The chemical problem at this site is to cover a patchwork. The target, a LigA subunit domain-containing protein of the extradiol ring-cleavage dioxygenase family from Alphaproteobacteria, presents aromatic and aliphatic side chains on helices and adjoining loops, with charges of both signs among them. An antibody Fv has to bury the greasy parts without stranding the polar ones. All structures and effects described here come from computational prediction, with nothing measured.

The target sequence is MTDYWLSKLLFDLQSPAKKAAWQADHDAVLRDYPLRPEIRTAVLDCDVAVLAAHVNAYLLRFYLSATGMKDDELMARLHALKPHDLKLGEDA

The starting Fv is VH: DVQLQESGPGLVKPSQSLSLTCTVTGYSITSNLPWNWIRQFPGNKLEWMGYIDHNGDTYYNPSLKSRISITRDTSKNQFFLQLNSVTTEDTATYYCAIDTYIFFYWGQGTLVTVSA VL: DIVLTQSPTIMSVSPGEKVTLTCSASSSVTSANMYWYQQKPGSSPKVWIYSTSNLASGVPARFSGSGSGTSYSLTISSMEAEDAASYFCLQITQFPLTFGGGTKLELK

Numbering runs sequentially along each chain, without an antibody scheme. Binder residues are labelled heavy or light, and unlabelled residues belong to the target. Each variant is built on, and compared with, the best so far, which I call the working design.

We begin with heavy Y51Q in CDR-H2 and light Y35F in CDR-L1. Heavy Tyr51 lies against Asn56 and Tyr58, hydrogen bonding to the former, while light Tyr35 hydrogen bonds to Arg61. Predicted binding is essentially unchanged, and the starting design stays. The glutamine keeps the Asn56 bond and the Tyr58 contact, but the phenylalanine only grazes Arg61. A new bond from heavy Asp53 to Asn56 may help offset the loss.

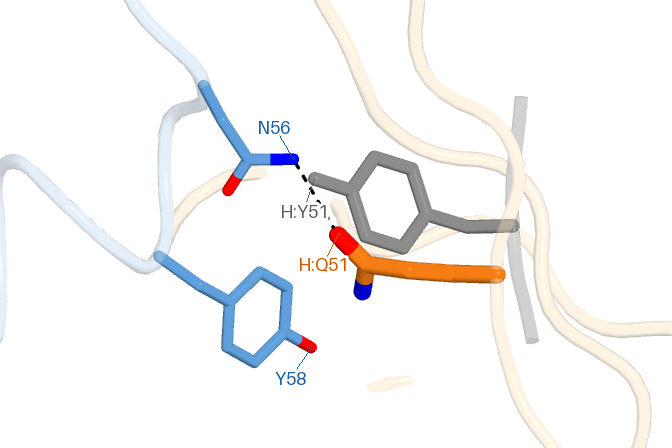
Heavy Y51Q beside Asn56 and Tyr58, with the old side chain gray, the new one orange and target residues blue. Throughout, dashed lines are the polar contacts of just the one model drawn; the text counts only contacts that most of the models share.

Heavy Y27D replaces a CDR-H1 tyrosine that touches Leu86 and hydrogen bonds to Asp85, and light N33R replaces a CDR-L1 asparagine bonded to Arg61 and Ser65. This variant is predicted to bind worse and is dropped. The model cannot place it reliably, so any explanation is tentative, but each mutation would bring a charge near a like one: aspartate by Asp85, arginine by Arg61.

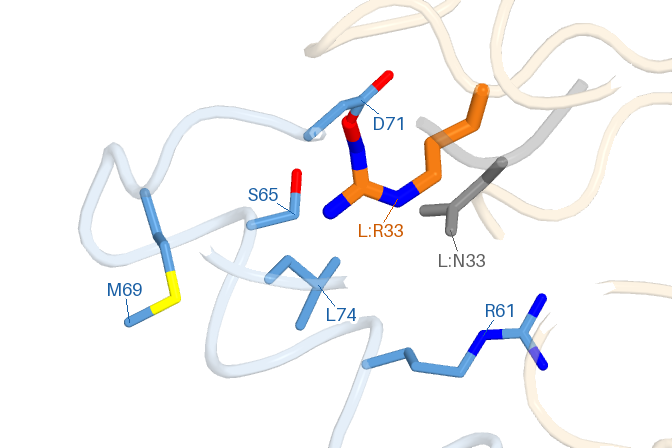
Light N33R with Arg61, Ser65 and Asp71.

In CDR-L3, light I92V shortens a side chain resting on Arg61, and light T93E changes one that just brushes Phe62. The modelled interaction holds about level, so neither is kept. Valine still meets Arg61 and also touches Tyr58, while glutamate remains peripheral, which probably explains why its charge is tolerated.

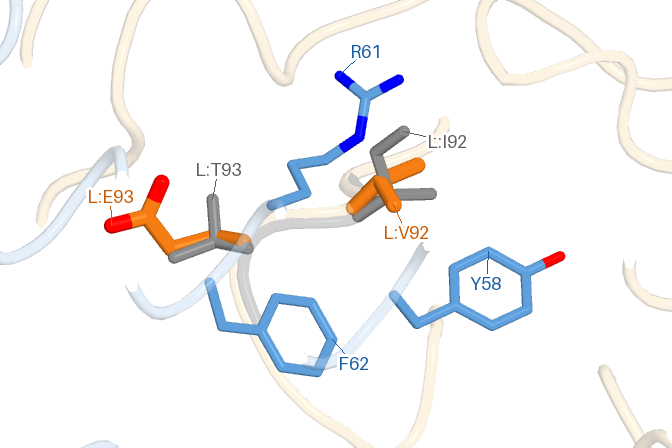
Light I92V and T93E near Tyr58, Arg61 and Phe62.

Heavy N36D alters a CDR-H1 hydrogen bond partner of Tyr58, and heavy F103L alters a CDR-H3 ring lying against Leu88. There is no appreciable change in predicted binding, and the starting design remains. Aspartate preserves the Tyr58 bond, whereas leucine finds no lasting contact, suggesting that the ring's hold on Leu88 contributes little.

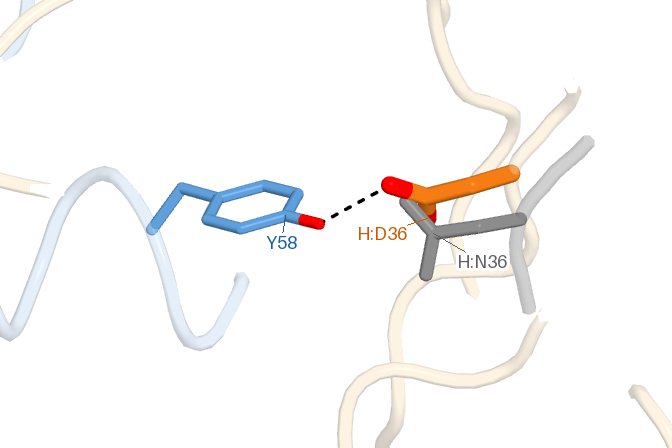
Heavy N36D beside Tyr58.

Next come heavy P34V, where the CDR-H1 proline sits against Ala57 and Tyr58, and heavy T100D, where the CDR-H3 threonine touches Leu86 and Leu88. The modelled interaction gets much stronger, and this becomes the working design. Aspartate forms a salt bridge with Lys82, and valine lies against Asn56 and Tyr58. Heavy Asp53 also gains a bond to Asn56, and CDR-L3 adds contacts with Phe11 and Gln14. The charge pair is an attractive explanation, though the valine may contribute as much.

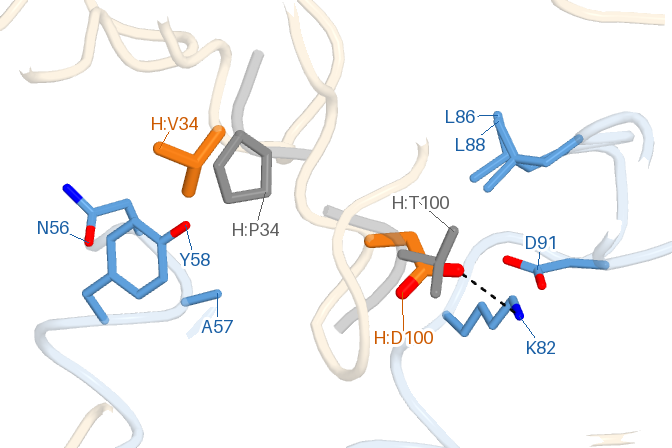
Heavy T100D and P34V with Asn56, Tyr58, Lys82 and Leu88.

Heavy L33M changes a CDR-H1 leucine now touching Pro83 and Leu86, and light T93I changes the threonine that skims Gln14 and Phe62. The pair is predicted to bind worse and is set aside. Methionine keeps only Pro83, isoleucine stays marginal, and heavy Tyr27 loses its hold on Pro83 and Asp85. A looser fit against this target loop seems the likeliest cause.

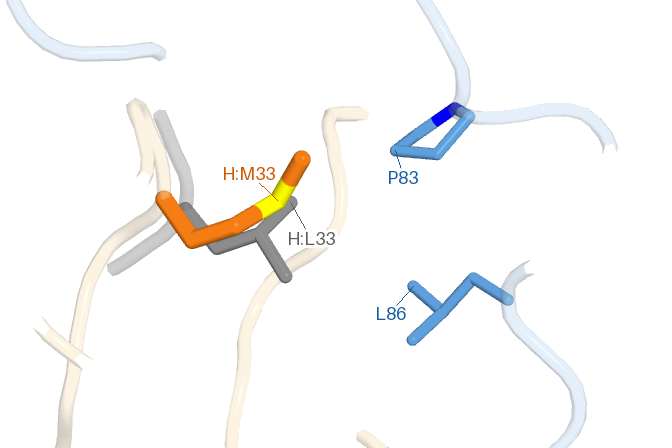
Heavy L33M beside Pro83 and Leu86.

In CDR-L1, light S31H replaces a serine hydrogen bonded to Asp71, and light N33L replaces the asparagine bonded to Arg61 and Ser65. The result is predicted to bind better, and both mutations join the working design. Histidine keeps the Asp71 bond and adds surface contact. Leucine gives up the polar bonds and leans against Arg61, which now forms a salt bridge with heavy Asp99. Removing the asparagine may free the arginine for a charged partner, but the histidine's share cannot be separated out.

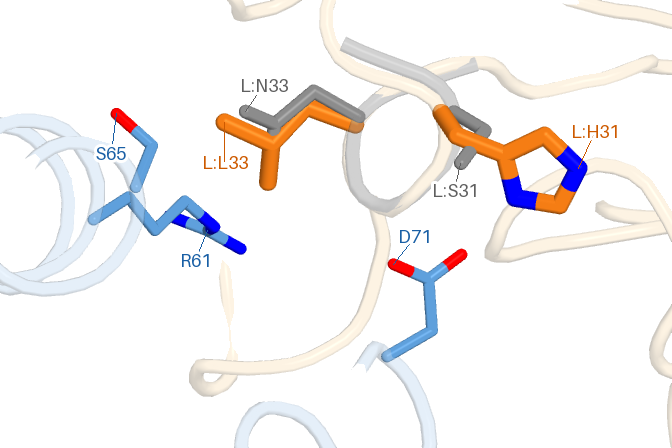
Light N33L and S31H with Arg61, Ser65 and Asp71.

Light A32H enlarges a CDR-L1 alanine that nestles against Asp71 and Leu74, its backbone bonded to Asp71, while light Y50L removes a framework ring from Met75. The modelled interaction gets much weaker, and the variant is discarded. Histidine bonds to Asp71 and the Met69 backbone, but leucine scarcely reaches Met75, and light Ser51 loses it too. Uncovering the methionine may cost more than the new polar contact returns.

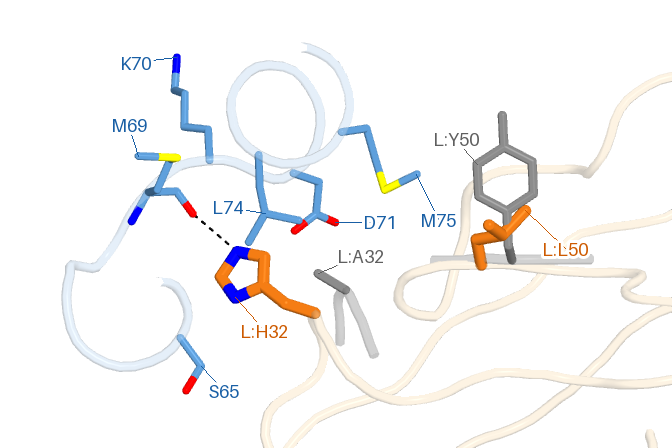
Light A32H and Y50L with Met69, Asp71, Leu74 and Met75.

Heavy F104Y adds a hydroxyl to a CDR-H3 ring touching Tyr58, and light Y35R replaces a tyrosine that by now only grazes Arg61. This combination is predicted to bind far worse and is not kept. The new tyrosine hydrogen bonds to Tyr58, but the arginine puts positive charge close to Arg61, making repulsion the natural suspect.

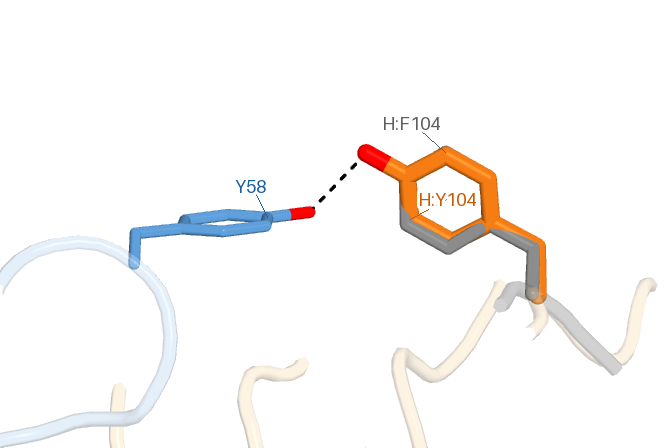
Heavy F104Y beside Tyr58.

Heavy Y59W enlarges the CDR-H2 ring against Phe11. With it comes heavy Y101I, at a CDR-H3 tyrosine that spans Ala57, Leu78 and Leu81 and bonds to Arg61 through its backbone. Predicted binding falls sharply, so the working design stands. Tryptophan still touches Phe11, and isoleucine keeps the backbone bond, but of that hydrophobic patch it reaches only Leu78. It may be too short to cover the rest.

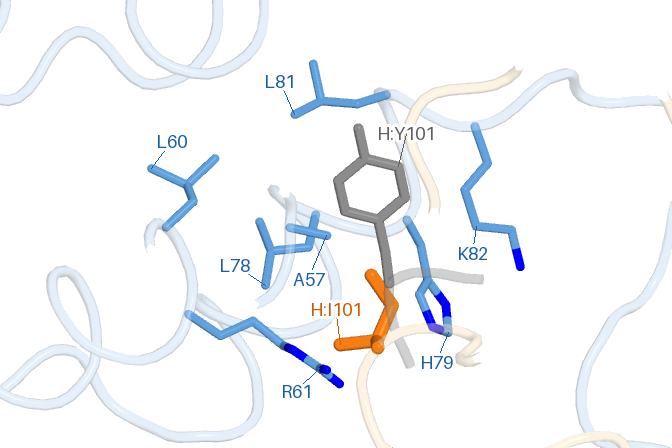
Heavy Y101I among Ala57, Arg61, Leu78 and Leu81.

Heavy N55I changes a CDR-H2 asparagine bonded to Thr2 and the Met1 backbone, and heavy I102Y changes a CDR-H3 isoleucine against Leu78 and His79. The modelled interaction is much weaker, and both are dropped. Isoleucine touches Thr2 but cannot make those side-chain bonds, while tyrosine trades Leu78 for Met75. Either the lost anchoring at the target's N-terminus or the bulkier ring could be responsible.

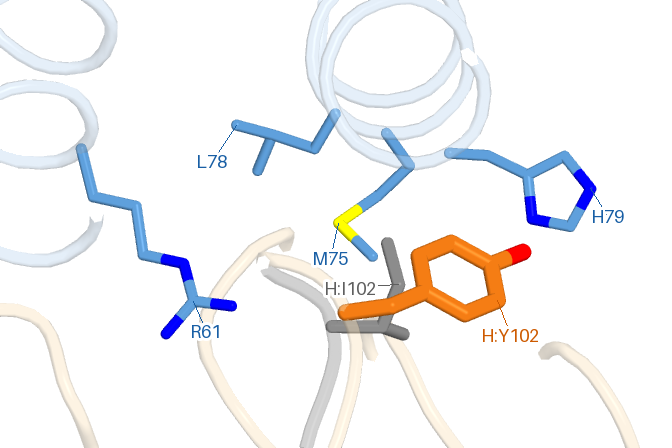
Heavy I102Y with Met75, Leu78 and His79.

Heavy Y101F takes the hydroxyl off the ring spanning Ala57, Leu78 and Leu81, and heavy F104E puts an acid in place of the ring against Tyr58. The variant is predicted to bind far worse and is left behind. The new phenylalanine shifts toward Ala52 and Leu60 and away from Leu78, and glutamate hydrogen bonds to Tyr58. Both substitutions at heavy 104 make that bond in much weaker predicted binders, hinting that the position prefers a nonpolar group.

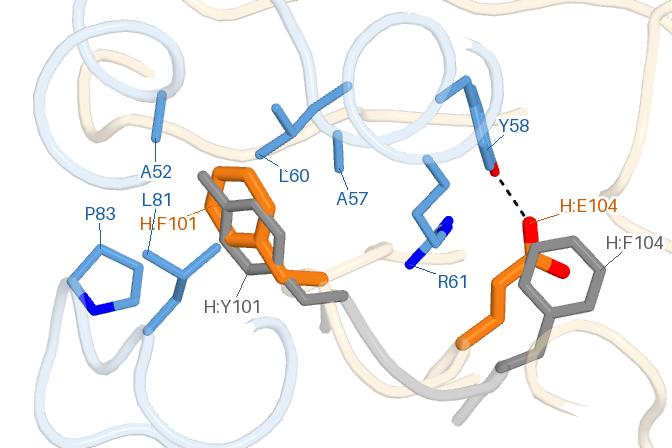
Heavy Y101F and F104E with Ala52, Ala57, Tyr58, Leu60 and Leu81.

Heavy D53S shortens the CDR-H2 aspartate bonded to Asn56, and light Y35R again replaces the tyrosine at the edge of Arg61. Binding is predicted to be far worse, and the working design is retained. No trustworthy arrangement of the complex emerges, so the cause is uncertain. The result fits the earlier suspicion of repulsion from Arg61, though serine might also fall short of Asn56.

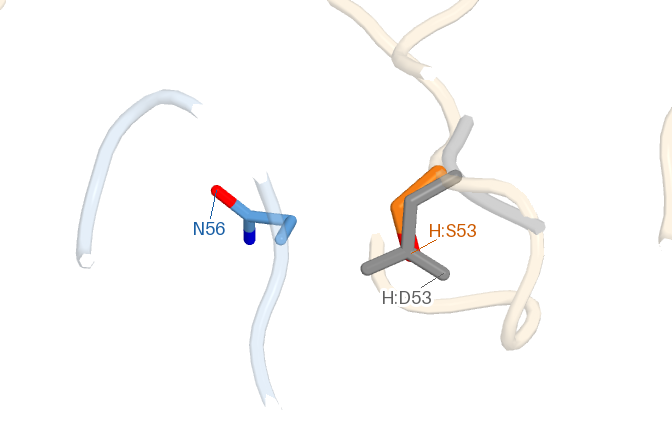
Heavy D53S beside Asn56.

In CDR-H3, heavy D99Q neutralizes the aspartate that touches Tyr58 and pairs with Arg61, and heavy Y101L replaces the ring over Ala57, Leu78 and Leu81. The modelled interaction weakens greatly, and neither is carried forward. Leucine keeps the tyrosine's contacts here, while glutamine bonds to Tyr58 but loses the salt bridge. That points toward the missing charge, without clearing the leucine.

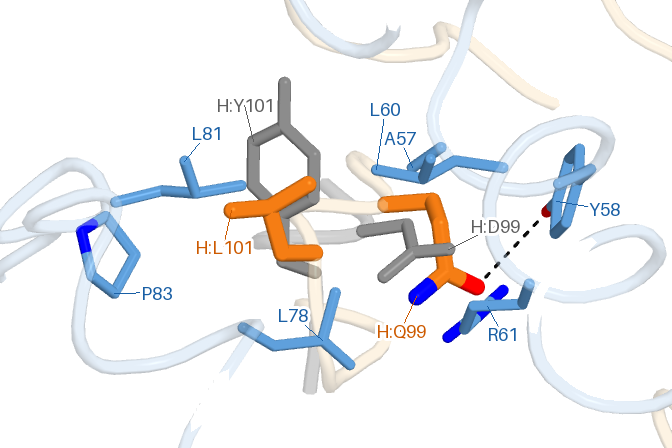
Heavy Y101L and D99Q with Ala57, Tyr58, Arg61, Leu78 and Leu81.

Heavy L33I moves the branch of the side chain against Pro83 and Leu86, alongside heavy Y101L at the same hydrophobic patch as before. This pair is predicted to bind much worse and is rejected. Isoleucine touches Leu88 instead, and the new leucine leaves Leu78 and Leu81 and loses its backbone bond to Arg61. Since it held those contacts in the previous variant, the two mutations may be unsettling the fit together.

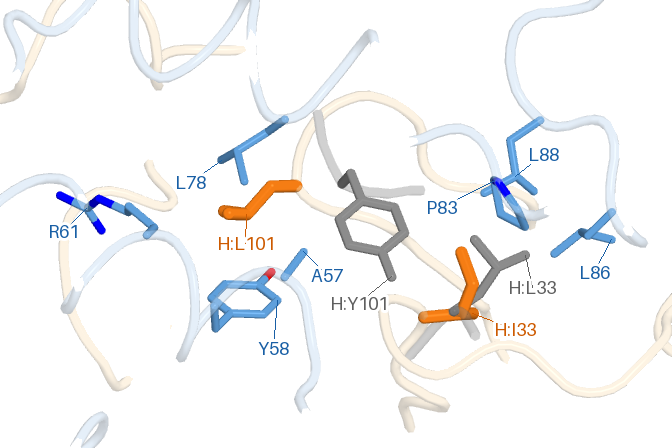
Heavy Y101L and L33I with Arg61, Leu78, Pro83, Leu86 and Leu88.

Heavy V34L lengthens the valine against Asn56, Ala57 and Tyr58, and light Q94K puts a charge on a CDR-L3 glutamine touching Gln14. The modelled interaction gets far weaker, so the working design is unchanged. Leucine has the same neighbours, but heavy Tyr51 and Asp53 lose contacts with Asn56, as though the extra bulk wedges them away. Lysine only skims Gln14 and Phe62.

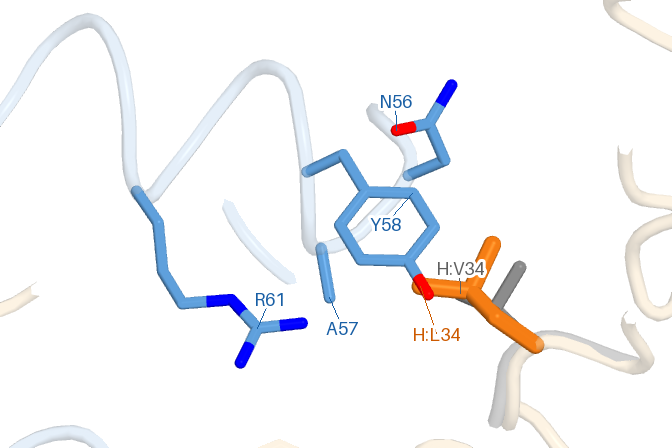
Heavy V34L with Asn56, Ala57 and Tyr58.

Heavy Y27F removes the hydroxyl from a ring lying along Pro83, Asp85 and Leu86 and bonded to Asp85, while light L33V shortens the leucine against Arg61. Predicted binding is far worse, and the variant is not adopted. Both new residues keep their neighbours, but the Asp85 bond goes, as does the backbone bond from light Ala32 to Asp71. These losses plausibly contribute, although they do not obviously explain so large a drop.

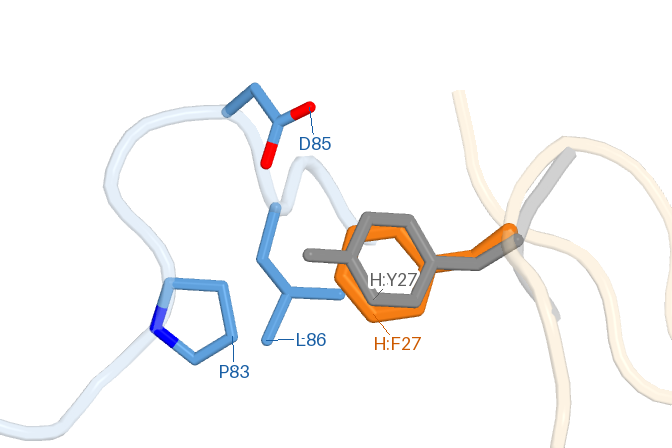
Heavy Y27F with Pro83, Asp85 and Leu86.

Heavy D57E extends a CDR-H2 aspartate bonded to Thr2. Light F95N replaces a CDR-L3 ring set among Phe11, Tyr58 and Phe62, with a backbone bond to Gln14. The variant is predicted to bind far worse and is dropped. Glutamate touches Thr2 without bonding, and asparagine retains only Phe62. A small amide is probably a poor substitute in an aromatic cluster.

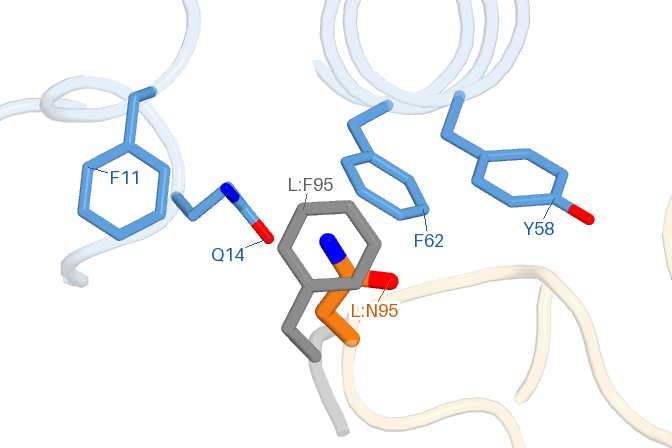
Light F95N with Phe11, Gln14, Tyr58 and Phe62.

The best design overall therefore carries heavy P34V and T100D with light S31H and N33L. It is predicted to bind far better than the start, and its interface is modelled with confidence.

Its sequence is VH: DVQLQESGPGLVKPSQSLSLTCTVTGYSITSNLVWNWIRQFPGNKLEWMGYIDHNGDTYYNPSLKSRISITRDTSKNQFFLQLNSVTTEDTATYYCAIDDYIFFYWGQGTLVTVSA VL: DIVLTQSPTIMSVSPGEKVTLTCSASSSVTHALMYWYQQKPGSSPKVWIYSTSNLASGVPARFSGSGSGTSYSLTISSMEAEDAASYFCLQITQFPLTFGGGTKLELK

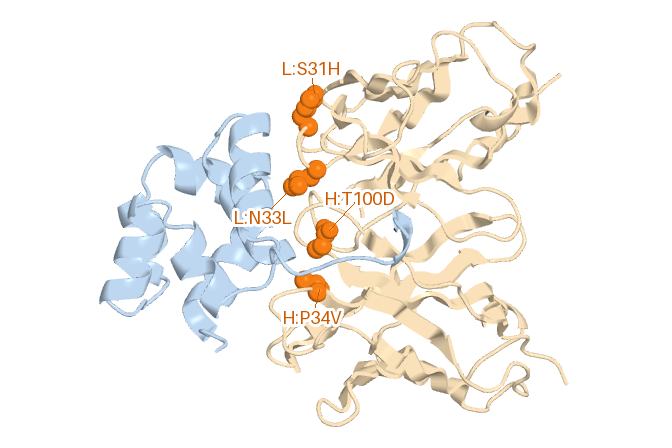
The final complex, with the target pale blue, the binder pale orange and side chains that differ from the start as orange spheres.

Because the mutations all came in pairs, single-position preferences remain inferences. The predictions favor acids at heavy 99 and 100 to meet Arg61 and Lys82, with leucine at light 33 beside the arginine and histidine at light 31 against Asp71. They favor keeping rings on the hydrophobic patches: heavy Tyr101 over Ala57, Leu78 and Leu81, heavy Phe104 against Tyr58, light Phe95 in the aromatic cluster and light Tyr50 on Met75. Aliphatic shape seems to matter too, with leucine at heavy 33, a compact valine at heavy 34 and isoleucine at heavy 102. Around these, the preferred polar partners are heavy Tyr27 for Asp85, heavy Asp53 for Asn56, and heavy Asn55 and Asp57 for the N-terminus.

Heavy 36, 51 and 103 and light 92 and 93 showed some tolerance in the starting design. What the predictions disfavor is positive charge near Arg61, extra bulk near Asn56, and giving up a salt bridge or hydrophobic coverage in exchange for a new hydrogen bond.